# Editing a minibinder against a sugar N-acetyltransferase

The target is UDP-4-amino-4,6-dideoxy-N-acetyl-beta-L-altrosamine N-acetyltransferase from Actinomycetes, or possibly one domain of it. Its site combines a partly hydrophobic helix face, flanked by charges, with a neighbouring patch rich in aromatic residues.

Target sequence: MITLVELAEEHRWQVLDWRNDPDVTRYMYQSDPIPRDVHDAWFTGLLAAQDREGWAVVMDGTPVGAAFVSDIDKGNSRASWAFYLADPSTRGRGVGSAVEYLVLEHVFNELKLHKLCCEVLSFNQAVVTMHKKFGFVQEGLLREHRRRDGQWLDVHVLAMFEGTWAELRAGFTEKLRGRGLVA

Starting binder, 67 residues: DDDDEAEDARNLRFPASLSAEDLRAFLEGFRKRLEAKGGNLSAEEVRREFREFARRFRDLHQSRDVF

Predicted structure:
Amino acid sequence: MITLVELAEEHRWQVLDWRNDPDVTRYMYQSDPIPRDVHDAWFTGLLAAQDREGWAVVMDGTPVGAAFVSDIDKGNSRASWAFYLADPSTRGRGVGSAVEYLVLEHVFNELKLHKLCCEVLSFNQAVVTMHKKFGFVQEGLLREHRRRDGQWLDVHVLAMFEGTWAELRAGFTEKLRGRGLVA
Amino acid sequence: DDDDEAEDARNLRFPASLSAEDLRAFLEGFRKRLEAKGGNLSAEEVRREFREFARRFRDLHQSRDVF
């Protein structure tokens, strides 16, 4: 059973440890470890924020990663999102699919937004494929957009819409419940 | 140097979504960094630390990390 628990003070340093895990940083724009003091300031802002929301990803009562909805823009009815799973035990168990499902439910049925955006480094094709299976479409490819470790990286720009989720959600609900991944 | 400071101020233009709470947290965090470094930094050193801190904070705030 996968759940999202709203981030709070007790998660401050666990989130940094997850974000700086080498298995997570290799897929991020910034692969260098986040300094403790910068993270501390950012997390304090997150706890007070109204334009973004964050959760611990909990697998059978054990926190294993984090998810965020950010840049919540009510005037344009859109937001962005990202997530990461730090615990290797999450691999091959549908945890990422459960997280994406729960975030889409929140964004489109609780926040009632029109559009959800994300960006994915092109070498992370597994995540691009997963987002597309959930109905995300590519809006662009930013060629050689980031330089990291001496290499130019392309970026997929993806988006998901409320109408698409309305069509797909019932099928995903049945599948994920049948696997015991969501309630 | 004055041009660098003006450019740095413009480069610190926060996204429209940056709140007063985010700005307060940013400034408090930077103040703590300066205290941790002993407090006798030159003006150039302070500007360098500010640019580095601001860049890393902005990267986190804009959620440009991906999955």

The binder's second and third helices lie against the target's helix around Val38 and Trp42, while its tail, Arg64 to Phe67, reaches the aromatic patch. Structures and effects on binding alike are computed predictions, not measurements. Each mutant is made from the baseline, the best design so far, and compared with it.

## F26W/R64E/V66Y

Binder Phe26 grazes target Ala41. In the tail, Arg64 rests on target Tyr29 near Arg146, and Val66 contacts target Met28, Tyr29 and Glu119 through Leu121. The takeaway is that predicted binding deteriorates sharply. No reliable pose emerges, so contacts cannot explain the loss.

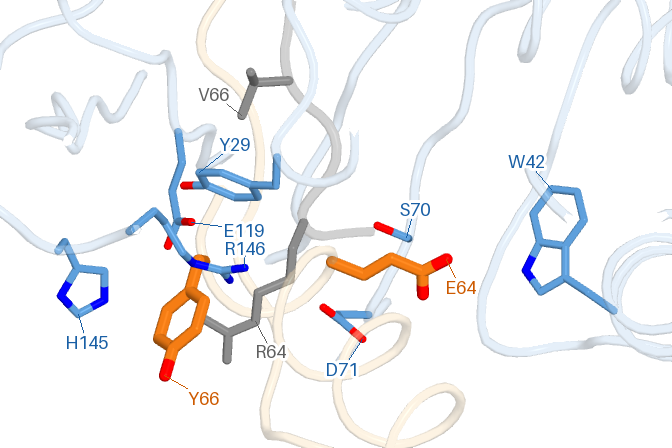
V66Y and R64E overlaid on the earlier pose near target Tyr29, Glu119 and Arg146, with old side chains gray, new ones orange and target residues blue. In every panel, a dashed line is a polar contact in that particular model; the description keeps to bonds found in a majority of the models.

## R33M/F53R/V66L

Binder Arg33 forms a salt bridge with target Asp37, Phe53 covers target Asp37, Val38 and Ala41, and Val66 lies by target Met28. With these edits, predicted affinity falls steeply. Arg53 takes over the bridge, and Leu66 shifts to target Phe68, Ala82 and Tyr84. The new bridge may be poor compensation for losing an aromatic ring.

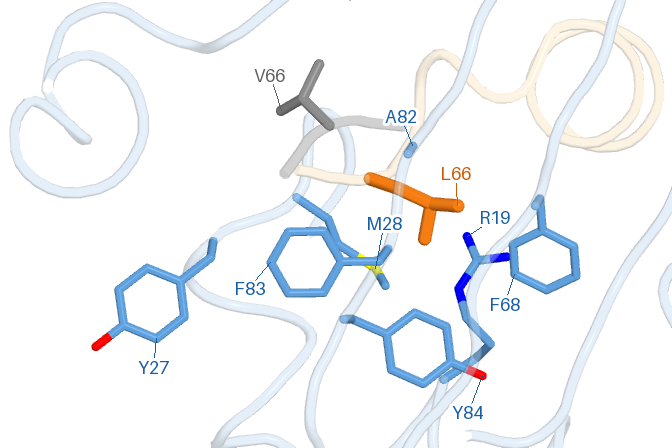
V66L with target Phe68, Ala82 and Tyr84.

## R56E/L60F/R64E

Binder Arg56 hydrogen-bonds to the target's Pro33 backbone, Leu60 sits against target Ile34 and Trp42, and Arg64 meets target Tyr29. This mutant is predicted to bind far more weakly than the baseline. Phe60 spreads further and Glu64 pairs with target Arg19, but binder Asp65 loses that partner and Glu56 loses the backbone bond. The rearranged tail may contribute.

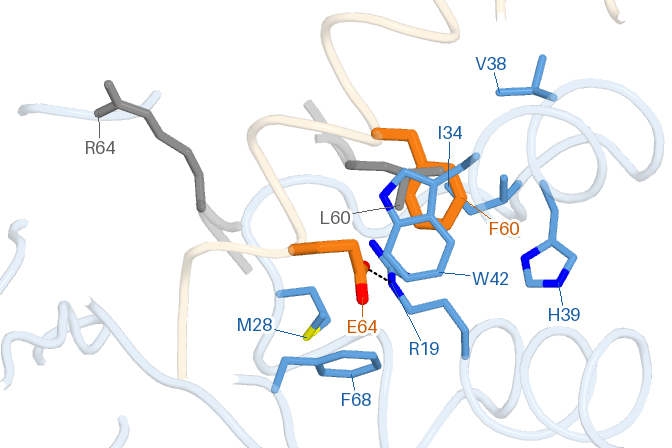
L60F and R64E with target Arg19, Ile34 and Trp42.

## S17A/L18D/R64K

Binder Ser17 brushes target Asp51, Leu18 has no lasting contact, and Arg64 leans on target Tyr29. The modelled grip is looser than before. Lys64 gains a salt bridge to target Asp71, so the cost may lie elsewhere, perhaps in putting a charge where Leu18 supported the binder's fold.

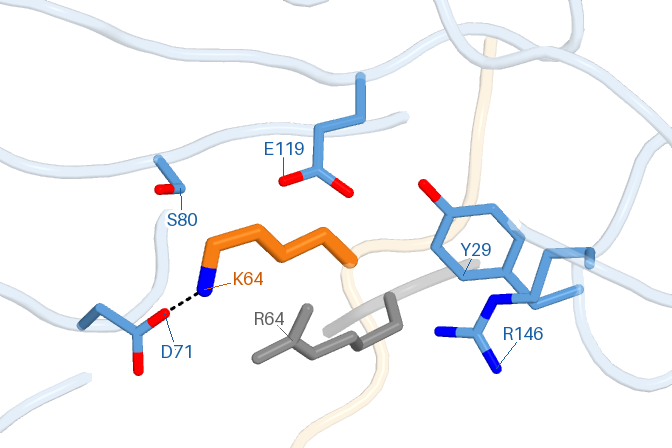
R64K with target Tyr29, Asp71 and Glu119.

## R33L/D65T/V66R

Binder Arg33 and Asp65 pair with target Asp37 and Arg19 respectively, while Val66 touches target Met28 and Val120. Here, computed binding deteriorates badly, with no dependable pose. Removing both bridges while charging a hydrophobic contact is a plausible cause.

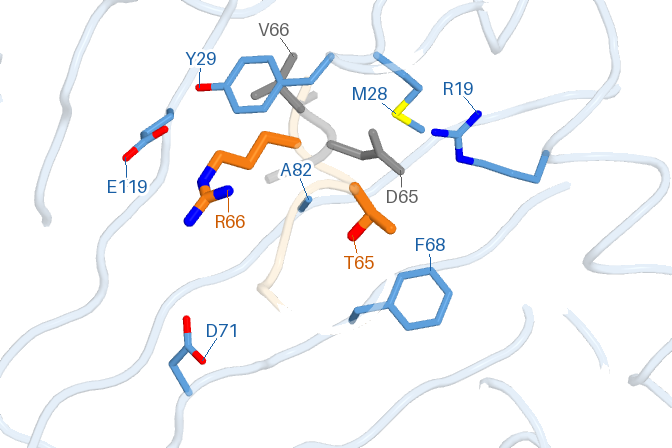
V66R and D65T with target Arg19, Met28 and Glu119.

## A25L/E52I/F57Y

Binder Ala25 touches target Thr44, Glu52 has no regular partner, and Phe57 lies on target Ala41 and Trp42. Where these edits are made, predicted affinity is roughly preserved, and the baseline stays. Leu25 and Tyr57 keep the same partners, suggesting room for a little extra bulk.

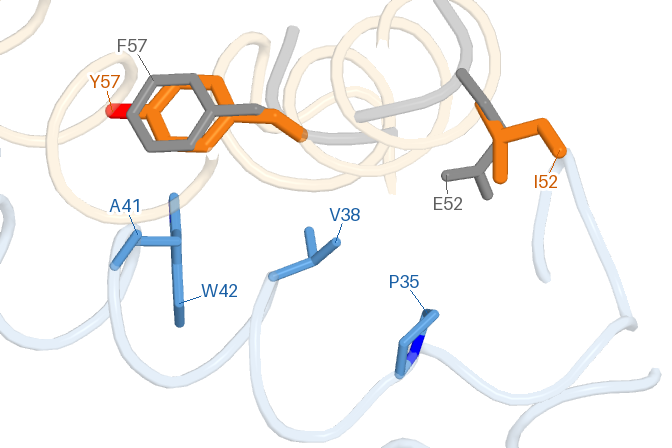
F57Y and E52I with target Val38, Ala41 and Trp42.

## F26S/R33M/F53P

Binder Phe26, Arg33 and Phe53 all face the target's helix between Asp37 and Ala41. This mutant is expected to bind much more weakly than the baseline, and it cannot be placed with confidence. Proline lacks a backbone amide hydrogen and may disrupt the binder's third helix.

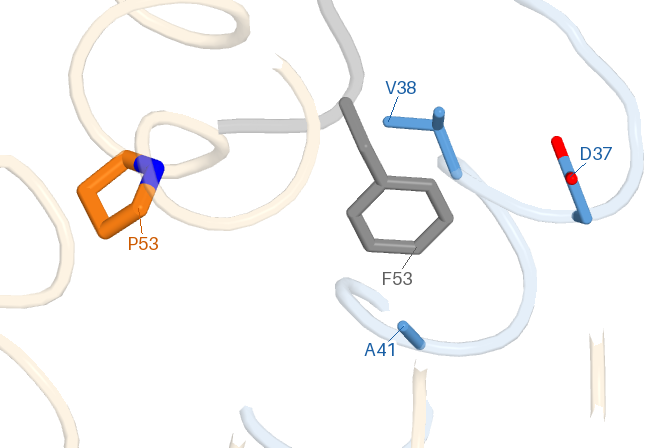
F53P overlaid on the earlier pose beside target Asp37, Val38 and Ala41.

## F57H/L60F/F67E

Binder Phe57 and Leu60 share target Trp42, and Phe67 nestles against target Tyr27, Phe83 and Tyr84. The predicted grip is far looser, and the pose is uncertain. Replacing two phenylalanines with polar residues probably sacrifices hydrophobic packing in both parts of the site.

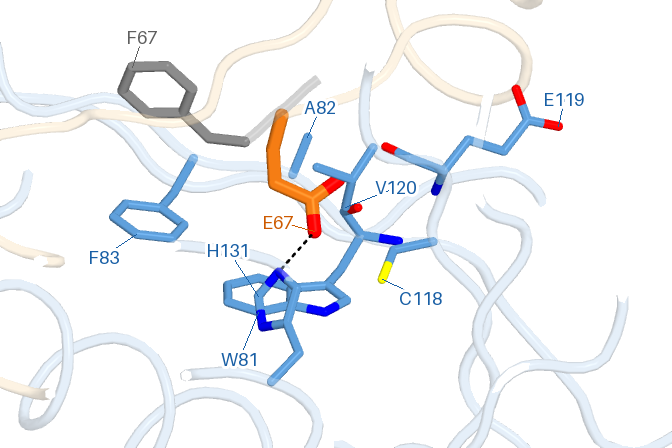
F67E with target Phe83, Glu119 and His131.

## S17H/D59H/D65E

Binder Ser17 and Asp59 skim target Asp51 and Gln30 respectively, while Asp65 bridges to target Arg19. The upshot is that predicted binding holds about steady, and the edits are not kept. Glu65 trades the bridge for a hydrogen bond to the target's Tyr29 backbone, and His59 settles on target Tyr29 and Gln30. Gains and losses may cancel.

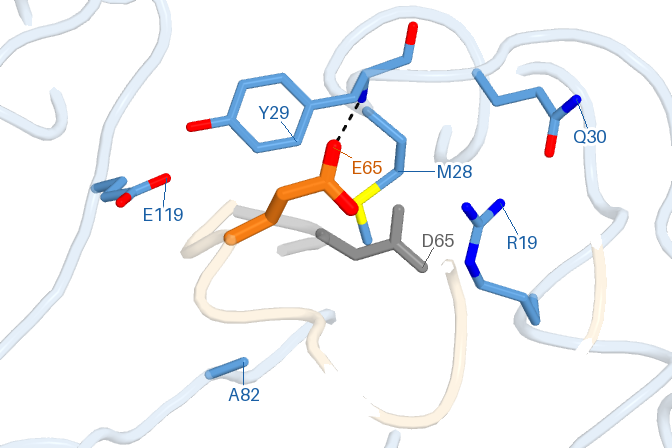
D65E with target Arg19, Met28 and Tyr29.

## S17T/A20P/D65F

Binder Ser17 only just reaches target Asp51, Ala20 has no consistent contact, and Asp65 engages target Arg19 and Met28. With these edits, predicted affinity climbs, and all three enter the baseline. Phe65 fits against target Arg19, Met28, Phe68, Ala82 and Tyr84, a largely hydrophobic surface that may suit a ring better than a carboxylate. Thr17 and Pro20 stay off the interface but could shape the binder, so the credit cannot be separated.

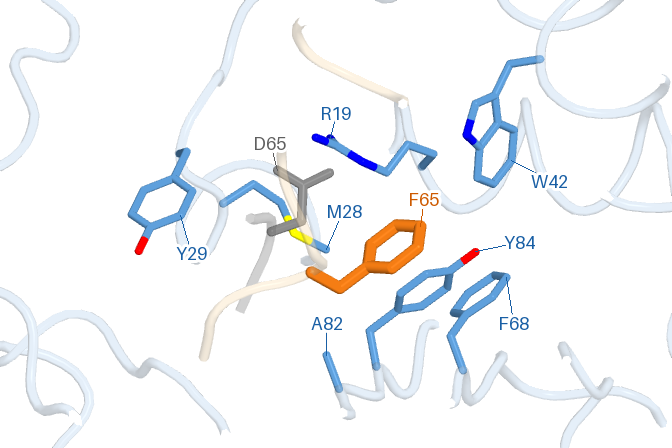
D65F with target Arg19, Met28, Phe68 and Tyr84.

## R33H/F53L/D59Q

Binder Arg33 pairs with target Asp37, Phe53 covers the same helix, and Asp59 now rests on target Gln30. This mutant is computed to bind far more weakly than the new baseline, without a trustworthy pose. Leucine may be too small a substitute, or histidine may fail to sustain the salt bridge.

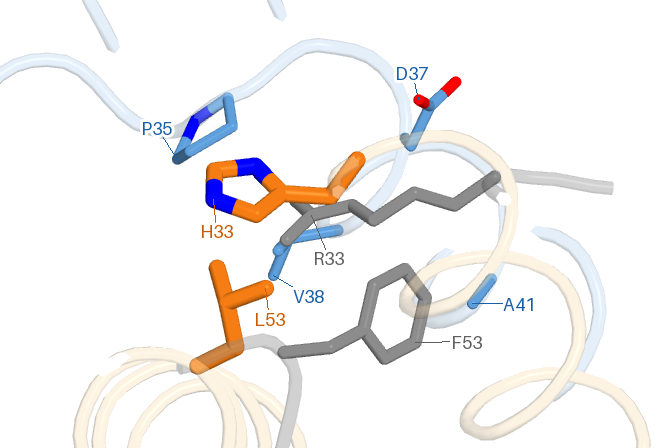
F53L and R33H with target Asp37, Val38 and Ala41.

## D22E/F26I/F67L

Binder Asp22 bridges to target Arg52, Phe26 grazes target Ala41, and Phe67 contacts target Tyr27, Met28, Phe83, Tyr84 and Val127. The modelled grip is looser than before. Glu22 keeps the bridge, but Leu67 retains only Phe83 and Tyr84 of those partners, adding a backbone hydrogen bond to target Asn124. Leucine may fill this patch less well.

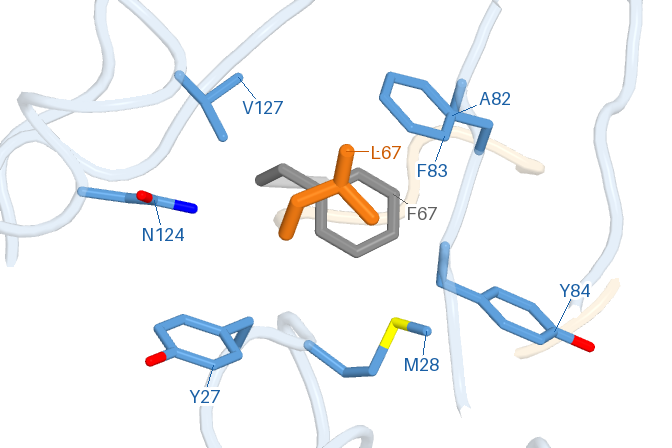
F67L with target Tyr27, Phe83, Tyr84 and Asn124.

## P15A/Q62E/S63G

Binder Pro15 in the first helix, Gln62 at the end of the third and Ser63 just beyond it all lack stable target contacts. The takeaway here is that predicted binding improves, and these edits are carried forward. The replacements make no lasting contacts either, so the interface does not explain the gain. Alanine might steady the first helix, or glycine might let the tail turn more easily.

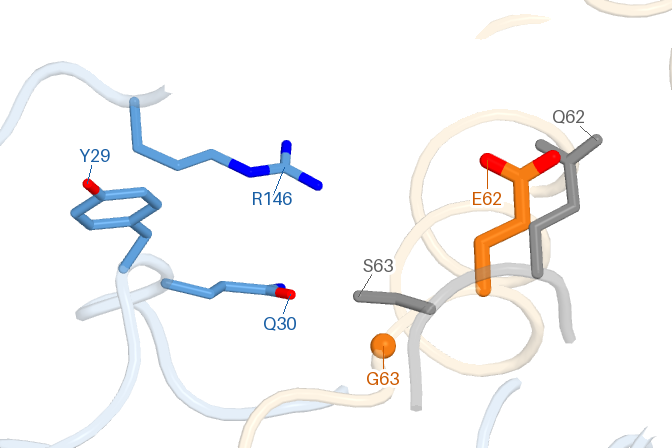
S63G and Q62E with target Tyr29, Gln30 and Arg146.

## D3A/S19G/R56A

Binder Asp3 and Ser19 are off the interface, whereas Arg56 hydrogen-bonds to the target's backbone at Asp32 and Pro33 and lies across Pro35 and Val38. With these edits, predicted affinity is essentially preserved, and the baseline is unchanged. Ala56 keeps only target Val38. The arginine's bonds appear dispensable, although new contacts from the binder's second helix may compensate.

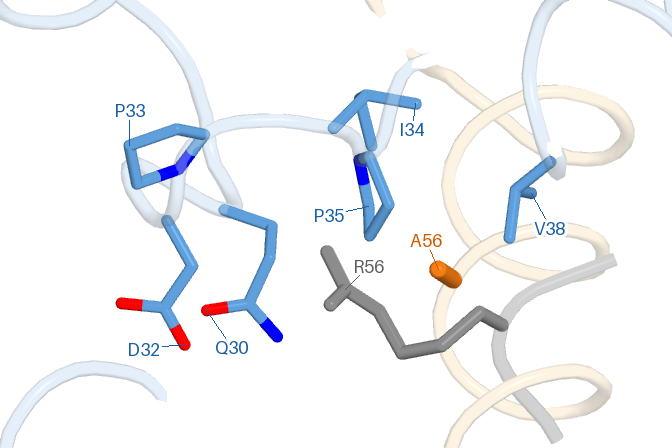
R56A with target Asp32, Pro33, Pro35 and Val38.

## F53R/R56I/D59Q

Binder Phe53 covers target Asp37 and Val38, Arg56 holds the preceding target loop, and Asp59 meets target Gln30. This mutant is predicted to bind far more weakly than the baseline. Arg53 again bridges to target Asp37, Ile56 loses the backbone bonds, and the binder's second helix shifts its contacts. Since Arg56 seemed dispensable, suspicion falls on F53R, though no mutant isolates it.

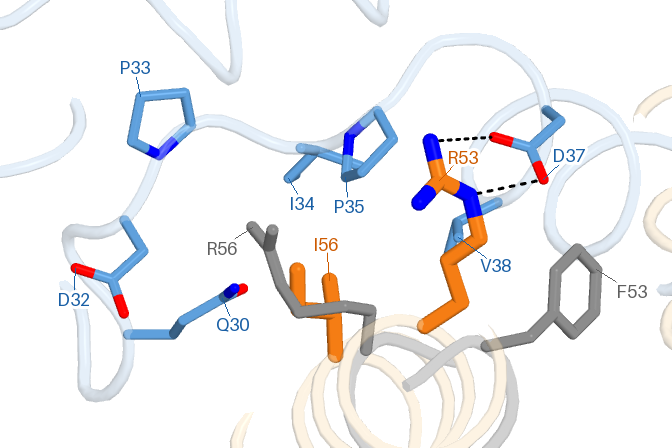
R56I and F53R with target Pro35, Asp37 and Val38.

## R56F/F57M/L60W

Binder Arg56 bonds to the target loop, Phe57 sits on target Ala41 and Trp42, and Leu60 on target Ile34 and Trp42. The expected grip is much looser than before. All three replacements still touch the target, but Trp60 exchanges Ile34 for Arg19. Shape may matter more here than hydrophobic bulk.

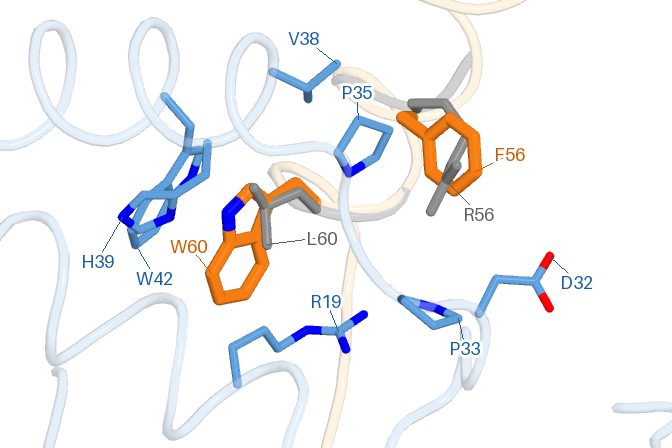
R56F and L60W with target Arg19, Pro35 and Trp42.

## What this target wants

The best design combines S17T/A20P/D65F with P15A/Q62E/S63G. It is predicted to bind far better than the start, with a confidently modelled interface.

Final sequence: DDDDEAEDARNLRFAATLSPEDLRAFLEGFRKRLEAKGGNLSAEEVRREFREFARRFRDLHEGRFVF

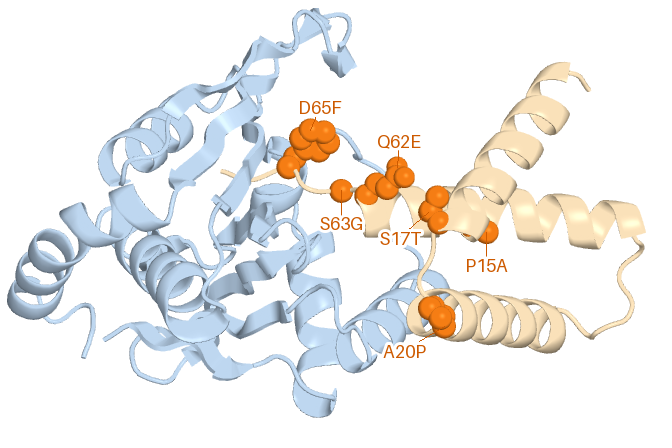
The final complex, with the target pale blue, the binder pale orange and side chains that differ from the start as orange spheres.

Against the target's helix, the predictions favor binder Phe53, an aromatic ring at 57 (phenylalanine or tyrosine) and leucine at 60. Around this core, binder Arg33 and Asp22 pair with target Asp37 and Arg52. Binder position 56 appears to accept alanine.

In the tail, they favor phenylalanine at 65 and 67, with Gly63, Arg64 and Val66 alongside. The exact packing is less certain: in the final model, Phe67 lies on target Tyr27 and Tyr84, Arg64 bridges to target Asp71 and the Val66 backbone bonds to target Asn124, but Phe65 no longer shows its earlier contacts.

The predictions argue against replacing binder Arg33, Phe53, Val66 or Phe67, enlarging Leu60, or trading hydrophobic packing for an extra salt bridge. Because the edits came in groups, each of these preferences remains an inference.